Editing a minibinder against a DUF2750 domain-containing protein

The target was a DUF2750 domain-containing protein from Betaproteobacteria.

Target sequence: MSYRLTHQEMESVSRLSQEARLEHFIKRVIDWEEIWSLRNDSGWVISQTDDSNIVAPFWPHPEYAKQCAVDEWSDTEPAVIELGVFLDKWLPGLWKDGRLVEVFRTPKQNGGVMTPTALRELVTAECNEAYGDDL

Starting binder sequence: QEEYDPESIIFRLYRPGGKAFTFSPKTPPEELREILEELLEILEEDPEDKAARRGAIELYKVLRRKGEPEPIEDEEIRREVQ

Folding the sequences together gives this model.
Amino acid sequence: MSYRLTHQEMESVSRLSQEARLEHFIKRVIDWEEIWSLRNDSGWVISQTDDSNIVAPFWPHPEYAKQCAVDEWSDTEPAVIELGVFLDKWLPGLWKDGRLVEVFRTPKQNGGVMTPTALRELVTAECNEAYGDDL
Amino acid sequence: QEEYDPESIIFRLYRPGGKAFTFSPKTPPEELREILEELLEILEEDPEDKAARRGAIELYKVLRRKGEPEPIEDEEIRREVQ
Repeated sequence: MSYRLTHQEMESVSRLSQEARLEHFIKRVIDWEEIWSLRNDSGWVISQTDDSNIVAPFWPHPEYAKQCAVDEWSDTEPAVIELGVFLDKWLPGLWKDGRLVEVFRTPKQNGGVMTPTALRELVTAECNEAYGDDL
Repeated sequence: QEEYDPESIIFRLYRPGGKAFTFSPKTPPEELREILEELLEILEEDPEDKAARRGAIELYKVLRRKGEPEPIEDEEIRREVQ
């Protein structure tokens, strides 16, 4: 189970701007070393955003991902990816496959869309500021 | 704690107010072609439907990776798939 998350915090964070949610994502991810996405028995979701991009979606906590698992996505559940695996396998693999990433969408707001390499650089830079190069 | 595997993904193509499409690399080529045909029909009626266009591009790519390439008549789609 990830960090404790109250309903009040969920409401507050979900109202933040896209950029502020990206900053929140990175902070939580380097602290807890967990990334969350959605999957079912068939695999992980690759989804189309409102602006037609094809993205792999990611969240800092399972409850945020779960709030997005509605309607056509109701057959999926949150699943965790370890930070090292995310940086070393997921982001390079998504890049090789020509996929973008969407960071921290909510039911009311799209997440920030970027290349997997851009996200890897942001996370790595924050890890270096916090811990040096000890990832 | 799963590693990334391109064969263990599902695509969710969503059109506001329209039909959603779900498929994966393991979906039989005949079913992929049926979805593609439906998206191309949507584009025939509304060439500016960006969701249908992006979905068609993804289906052409999946079919090509499976060794079952589909001829692409739309020049803009062809450039994106190439």

Every structure and binding outcome here came from computation, not from experiment.

The first mutant combined p.Tyr4Gln and p.Arg12Tyr in the starting binder, which served as the current lead. Tyr4, in a loop, had packed against target Trp90, Gly93, Leu94 and Asp97, hydrogen-bonding to Asp97. Arg12, in the first strand, had made backbone hydrogen bonds with target Ile46 and Gln48 and a salt bridge with Asp75. Binding was evaluated for the pair, which hurt it in the prediction. The mutant could not be placed reliably, and neither edit could be blamed alone.

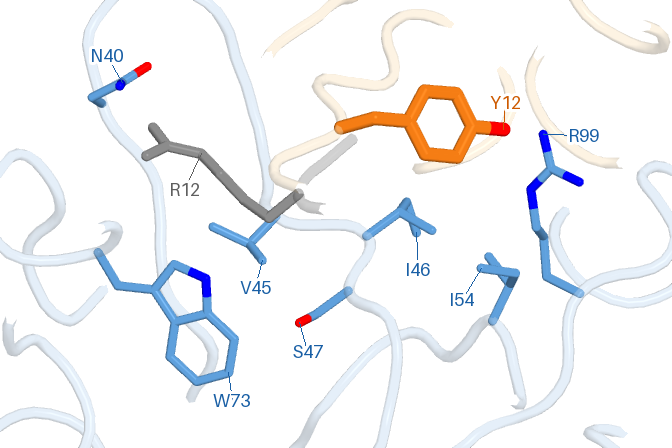
The p.Arg12Tyr edit, laid onto the earlier pose near target Ser47 and Trp73, with the old side chain gray, the new one orange and target residues blue. Here and below, any dashes link polar atoms that lie close in one sampled model; a bond that most other predictions lack is treated as absent in the text.

The next mutant paired p.Tyr4Ile with p.Ile9Tyr. Binder Tyr4 had rested on the target helix carrying Trp90, and Ile9, in the first strand, on target Ile46. This variant was expected to bind far more weakly than the current lead. No dependable pose emerged, so the lost ring at position 4 and the added bulk at 9 were both suspects.

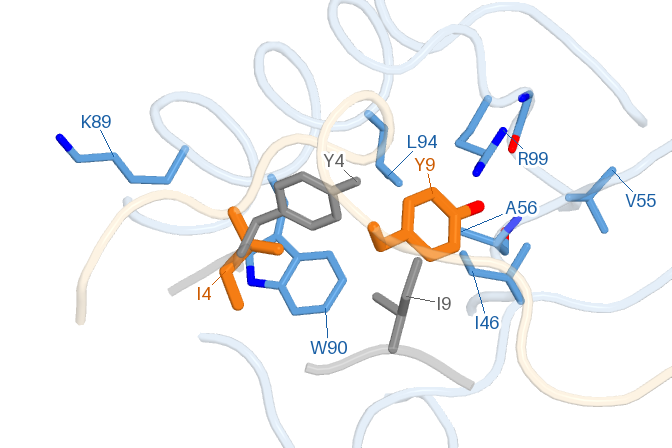
The p.Tyr4Ile and p.Ile9Tyr edits, laid onto the earlier pose near target Ile46, Trp90 and Leu94.

The edits p.Gln1Tyr and p.Phe11Leu came together. The binder's terminal Gln1 had made a backbone hydrogen bond with target Val80, while Phe11, in the first strand, had packed against target Ile46 and Arg99. By the model's reckoning, this mutant bound about as well as the current lead, which stayed. Tyr1 found no lasting contact, and Leu11 touched target Ile46 and Ile54, suggesting that position 11 could do without a ring.

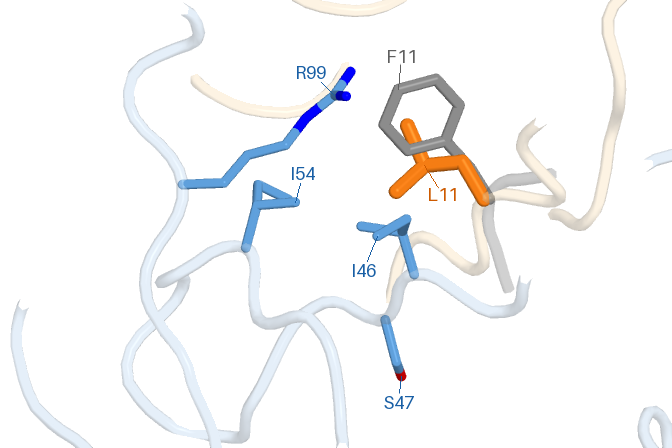
The p.Phe11Leu edit with target Ile46, Ile54 and Arg99.

The edit p.Tyr4Glu replaced the binder ring lying against target Trp90, Gly93, Leu94 and Asp97. Predicted binding suffered greatly. The model settled on no reliable pose. Glutamate probably covered this largely nonpolar patch poorly, and its charge could have repelled target Asp97.

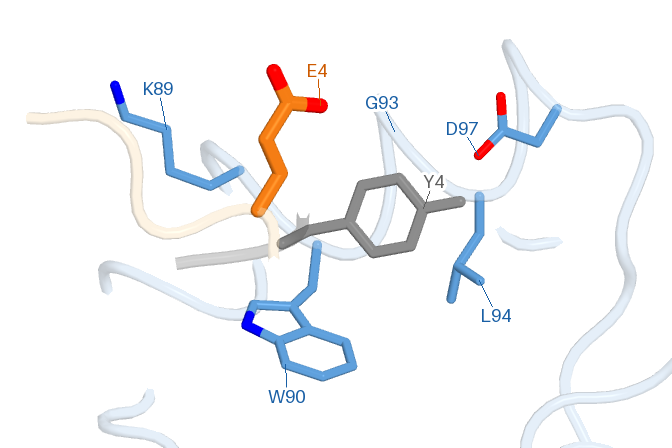
The p.Tyr4Glu edit with target Trp90, Leu94 and Asp97.

The edit p.Phe11Tyr added a hydroxyl to the binder ring that touched target Ile46 and Arg99. The mutant was expected to bind on par with the current lead and was not kept. Tyr11 still packed against Ile46 and now hydrogen-bonded to Arg99. An exposed hydrogen bond often gains little, because it replaces bonds to water.

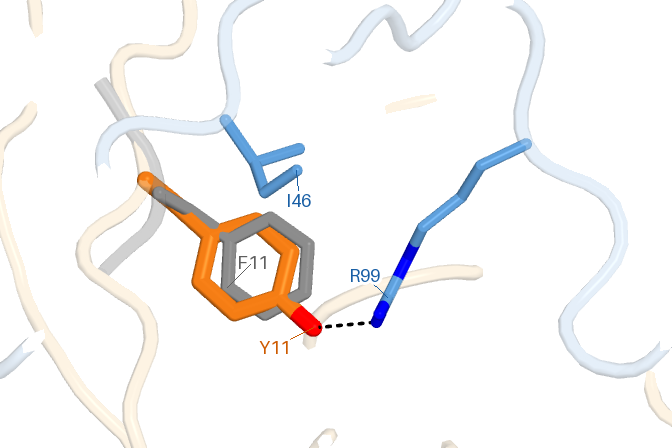
The p.Phe11Tyr edit with target Ile46 and Arg99.

In the binder's second helix, p.Arg54Met changed a residue that had leaned on target Ser52 and Ile54. The model rated this mutant about as good a binder as the current lead, which remained. Met54 kept both contacts, and binder Lys50 reached Ser52. A long side chain seemed sufficient here, even without a charge.

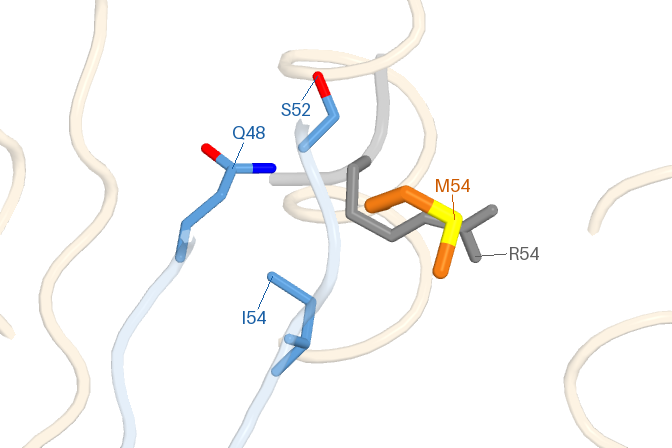
The p.Arg54Met edit with target Gln48, Ser52 and Ile54.

With p.Tyr4Val, the binder residue packed against target Trp90 and Leu94 became small and branched. This badly hurt computed binding. The pose was again uncertain. Valine was nonpolar, but probably too short to cover the patch, and it could not hydrogen-bond to target Asp97 as the tyrosine had.

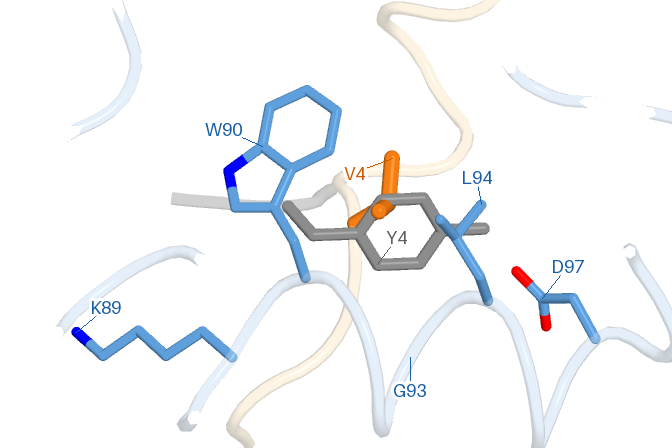
The p.Tyr4Val edit with target Trp90, Gly93, Leu94 and Asp97.

The edit p.Thr27Ser altered a binder loop residue that had no persistent contact with the target. Expected binding matched that of the current lead, so nothing was carried forward. Ser27 also stayed clear of the target, which likely explained why losing a methyl group mattered so little.

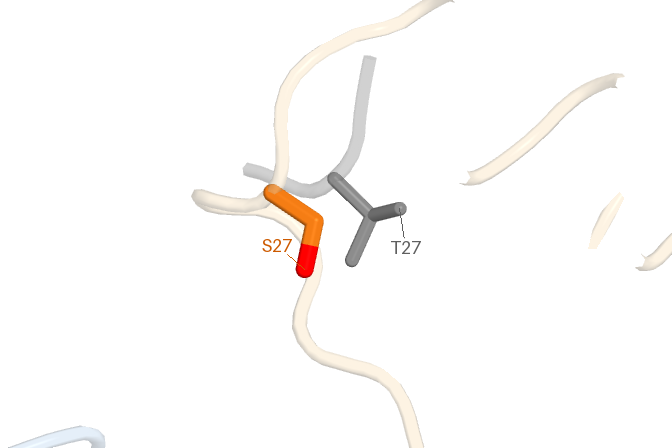
The p.Thr27Ser edit, with no target residue near enough to draw.

Another mutant joined p.Gln1Ser and p.Ile10Val. Binder Gln1 had bonded to the backbone of target Val80. Ile10, in the first strand, had touched target Ser42 and Val45 and made backbone hydrogen bonds with Trp44 and Ile46. By the model's reckoning, this was a far stronger binder, and it became the current lead. Ser1 packed against target Glu82 and hydrogen-bonded to its backbone, binder Glu2 gained a hydrogen bond to target Trp44, and Val10 kept the isoleucine's contacts. A better-seated terminus or an easier strand fit could have helped, but the two edits were not tested separately.

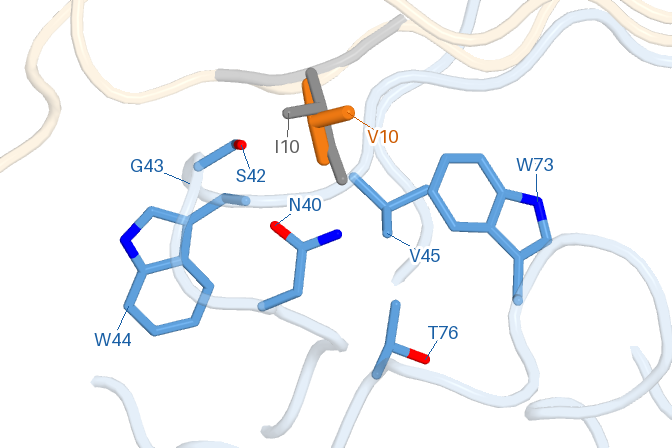
The p.Ile10Val edit with target Ser42, Trp44 and Val45.

The edit p.Ser8Val changed the loop residue just before the binder's first strand, which had shared a backbone hydrogen bond with target Trp44. It hurt predicted binding relative to the current lead. Val8 touched target Ile46, but that backbone bond vanished. Despite some gains elsewhere, binder Ser1 and Glu2 lost their hydrogen bonds to target Glu82 and Trp44, and Glu3 left target Lys89. The branched side chain may have shifted the whole terminal loop.

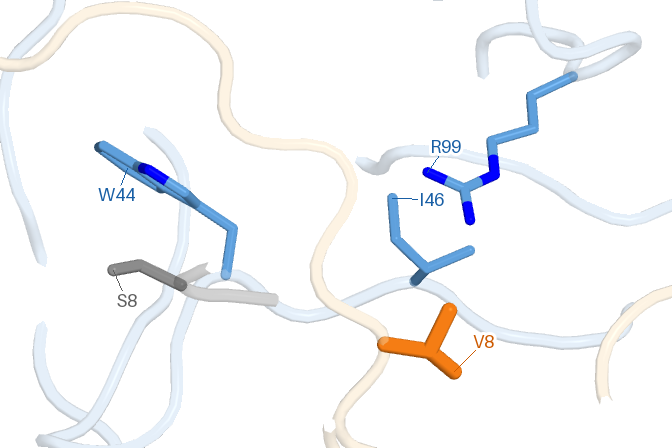
The p.Ser8Val edit near target Trp44, Ile46 and Arg99, with the old binder laid onto the new pose.

The edit p.Ile9Val shortened the binder strand residue that rested on target Ile46. This mutant was expected to bind more strongly and became the current lead. Val9 still touched Ile46. Binder Tyr4 gained a hydrogen bond to target Arg99 and Tyr14 reached target Glu72, although Arg12 lost its packing on target Ser47. The smaller side chain perhaps let its neighbors settle more favorably.

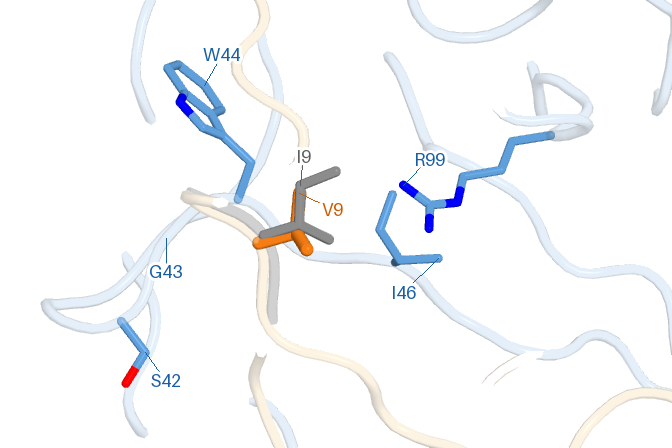
The p.Ile9Val edit with target Trp44, Ile46 and Arg99.

The edit p.Ser24Val affected a binder loop residue that only grazed target Ser42. The model judged this mutant a far weaker binder than the current lead. Val24 still just brushed Ser42, while binder Leu13 and Tyr14 lost contact with target Gln48 and Glu72. These small changes did not readily explain so large a drop.

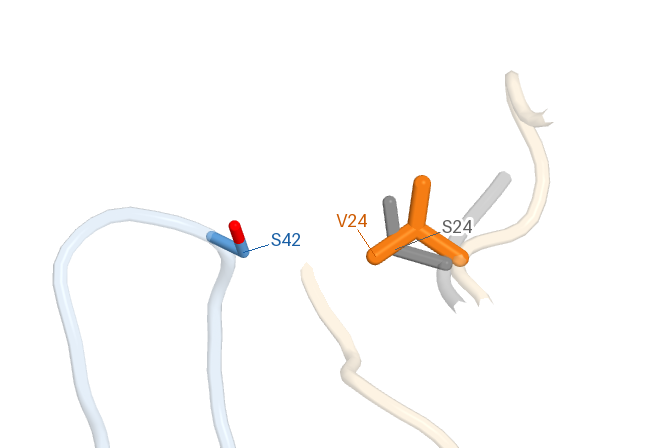
The p.Ser24Val edit with target Ser42.

With p.Phe11Trp, a larger ring replaced the binder phenylalanine that had touched target Ile46 and Arg99. Computed binding fell sharply. Trp11 kept only Ile46. Binder Ser1 left target Glu82 for Arg39, and Glu2 lost its salt bridge to that arginine. Since leucine and tyrosine had been tolerated, tryptophan was probably too bulky and disturbed how the binder sat.

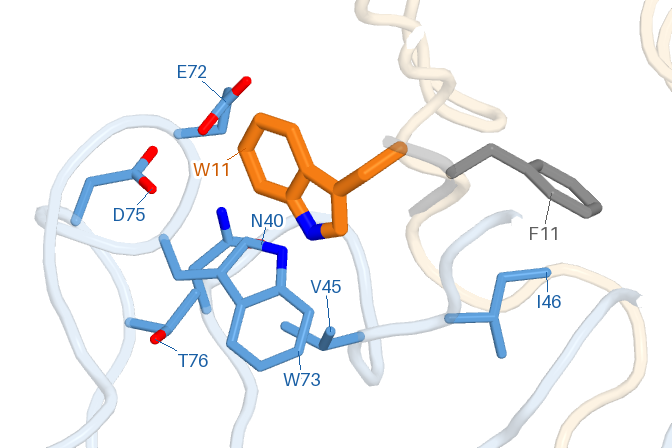
The p.Phe11Trp edit with target Val45, Ile46 and Trp73.

In the binder's second helix, p.Ala51His replaced an alanine whose backbone had hydrogen-bonded to target Gln48 and Ser52. The mutant was expected to bind more strongly and took over as the current lead. His51 kept the bond to Gln48, packed against Gln48 and Ser52, and hydrogen-bonded to the backbone of target Thr49 and Asp50. Binder Arg54 gained hydrogen bonds to target Ser52 and Asn53, while Leu13 and Tyr14 lost packing contacts. The polar ring seemed to suit a target turn whose backbone alanine could not reach.

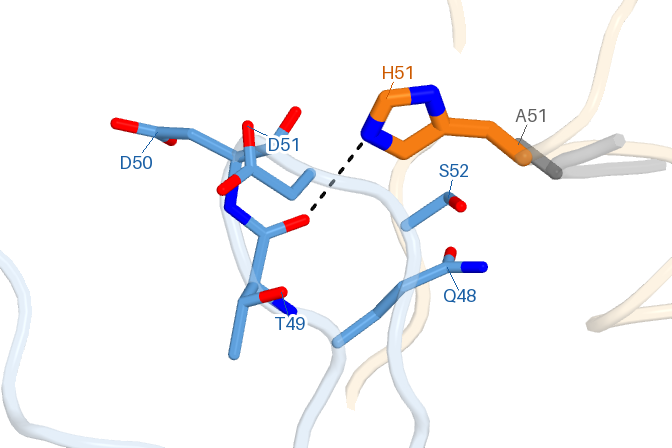
The p.Ala51His edit with target Gln48, Thr49, Asp50 and Ser52.

The edit p.Tyr4Ile was then made alone. By now, binder Tyr4 hydrogen-bonded to both target Asp97 and Arg99, besides covering the Trp90 patch. By the model's reckoning, the mutant was a far weaker binder than the current lead. It had no trustworthy pose. As with valine, greasiness alone apparently could not replace a flat ring with a polar tip.

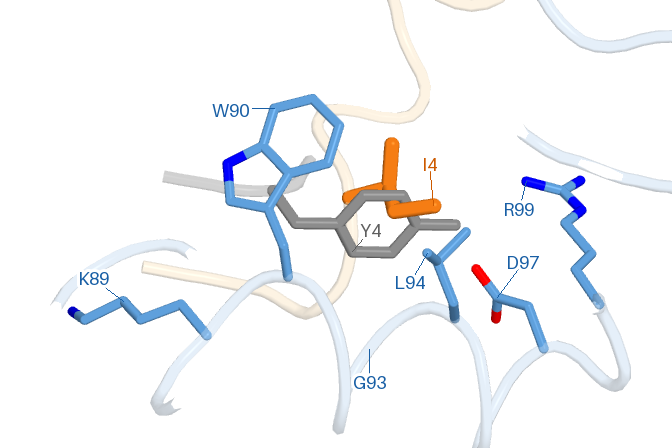
The p.Tyr4Ile edit with target Trp90, Leu94, Asp97 and Arg99.

The edits p.Glu3Val and p.Ala20Glu both fell in binder loops. Glu3 had touched target Lys89, and Ala20 had packed against target Glu72 and bonded to it through the backbone. Together they neither helped nor hurt predicted binding, and the current lead stayed. Val3 kept the Lys89 contact. Glu20 brought a like charge near Glu72, and binder Arg12 lost its salt bridge to target Asp75. New packing by binder Arg12 and Tyr14 may have offset those costs.

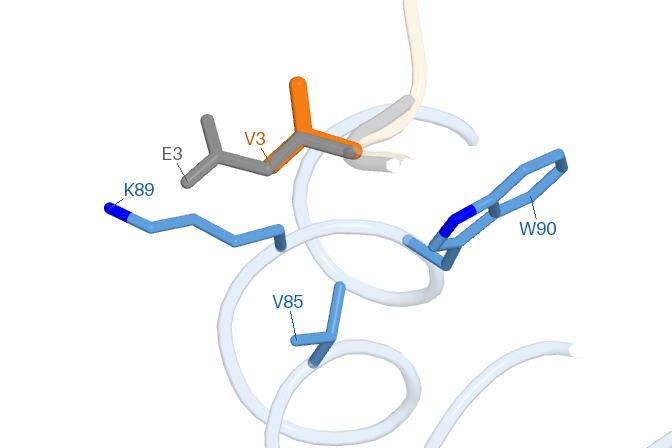
The p.Glu3Val edit with target Val85, Lys89 and Trp90.

A further mutant combined p.Tyr4Phe and p.Val10Leu. Binder Tyr4 had covered the Trp90 patch and bonded to target Asp97 and Arg99, while Val10 had packed against target Ser42 and Val45. Expected binding was far weaker than for the current lead. Phe4 stayed on the patch but lost both hydrogen bonds, and Leu10 kept its backbone bonds but lost its packing. Either loss could have been responsible.

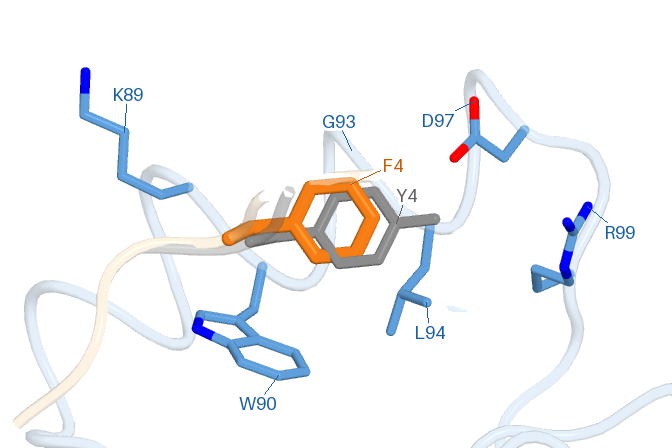
The p.Tyr4Phe edit with target Trp90, Leu94, Asp97 and Arg99.

The best design overall carried p.Gln1Ser, p.Ile9Val, p.Ile10Val and p.Ala51His. It was predicted to bind far better than the start, with a confidently modelled interface.

Final binder sequence: SEEYDPESVVFRLYRPGGKAFTFSPKTPPEELREILEELLEILEEDPEDKHARRGAIELYKVLRRKGEPEPIEDEEIRREVQ

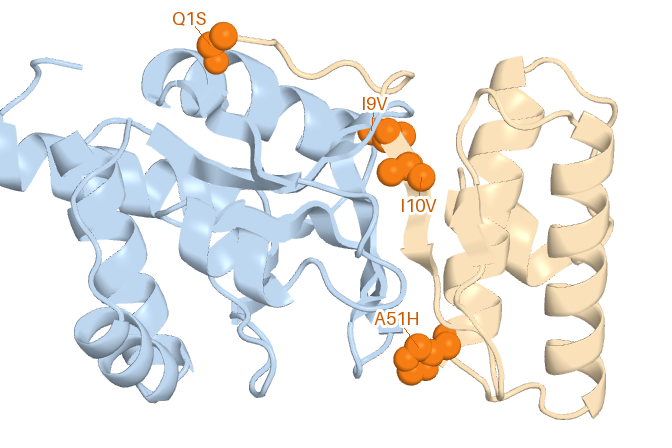
The final complex, with the target pale blue, the binder pale orange and the changed side chains as orange spheres.

The predictions favored, above all, tyrosine at binder position 4, with its ring against target Trp90, Gly93 and Leu94 and its hydroxyl by Asp97 and Arg99. They also favored backbone pairing of binder residues 8, 10 and 12 with target Trp44, Ile46 and Gln48. That meant serine at 8, compact valines at 9 and 10, and phenylalanine or a similarly sized residue at 11. Arg12 supplied a salt bridge to target Asp75, though its value was never isolated, nor was that of Ser1 beside target Glu82. On the binder's second helix, the predictions preferred histidine at 51 against the target turn from Gln48 to Ser52, and accepted a long side chain at 54 against target Ile54. They argued against acidic or aliphatic residues at binder position 4, tryptophan at 11, and valine at 8 or 24.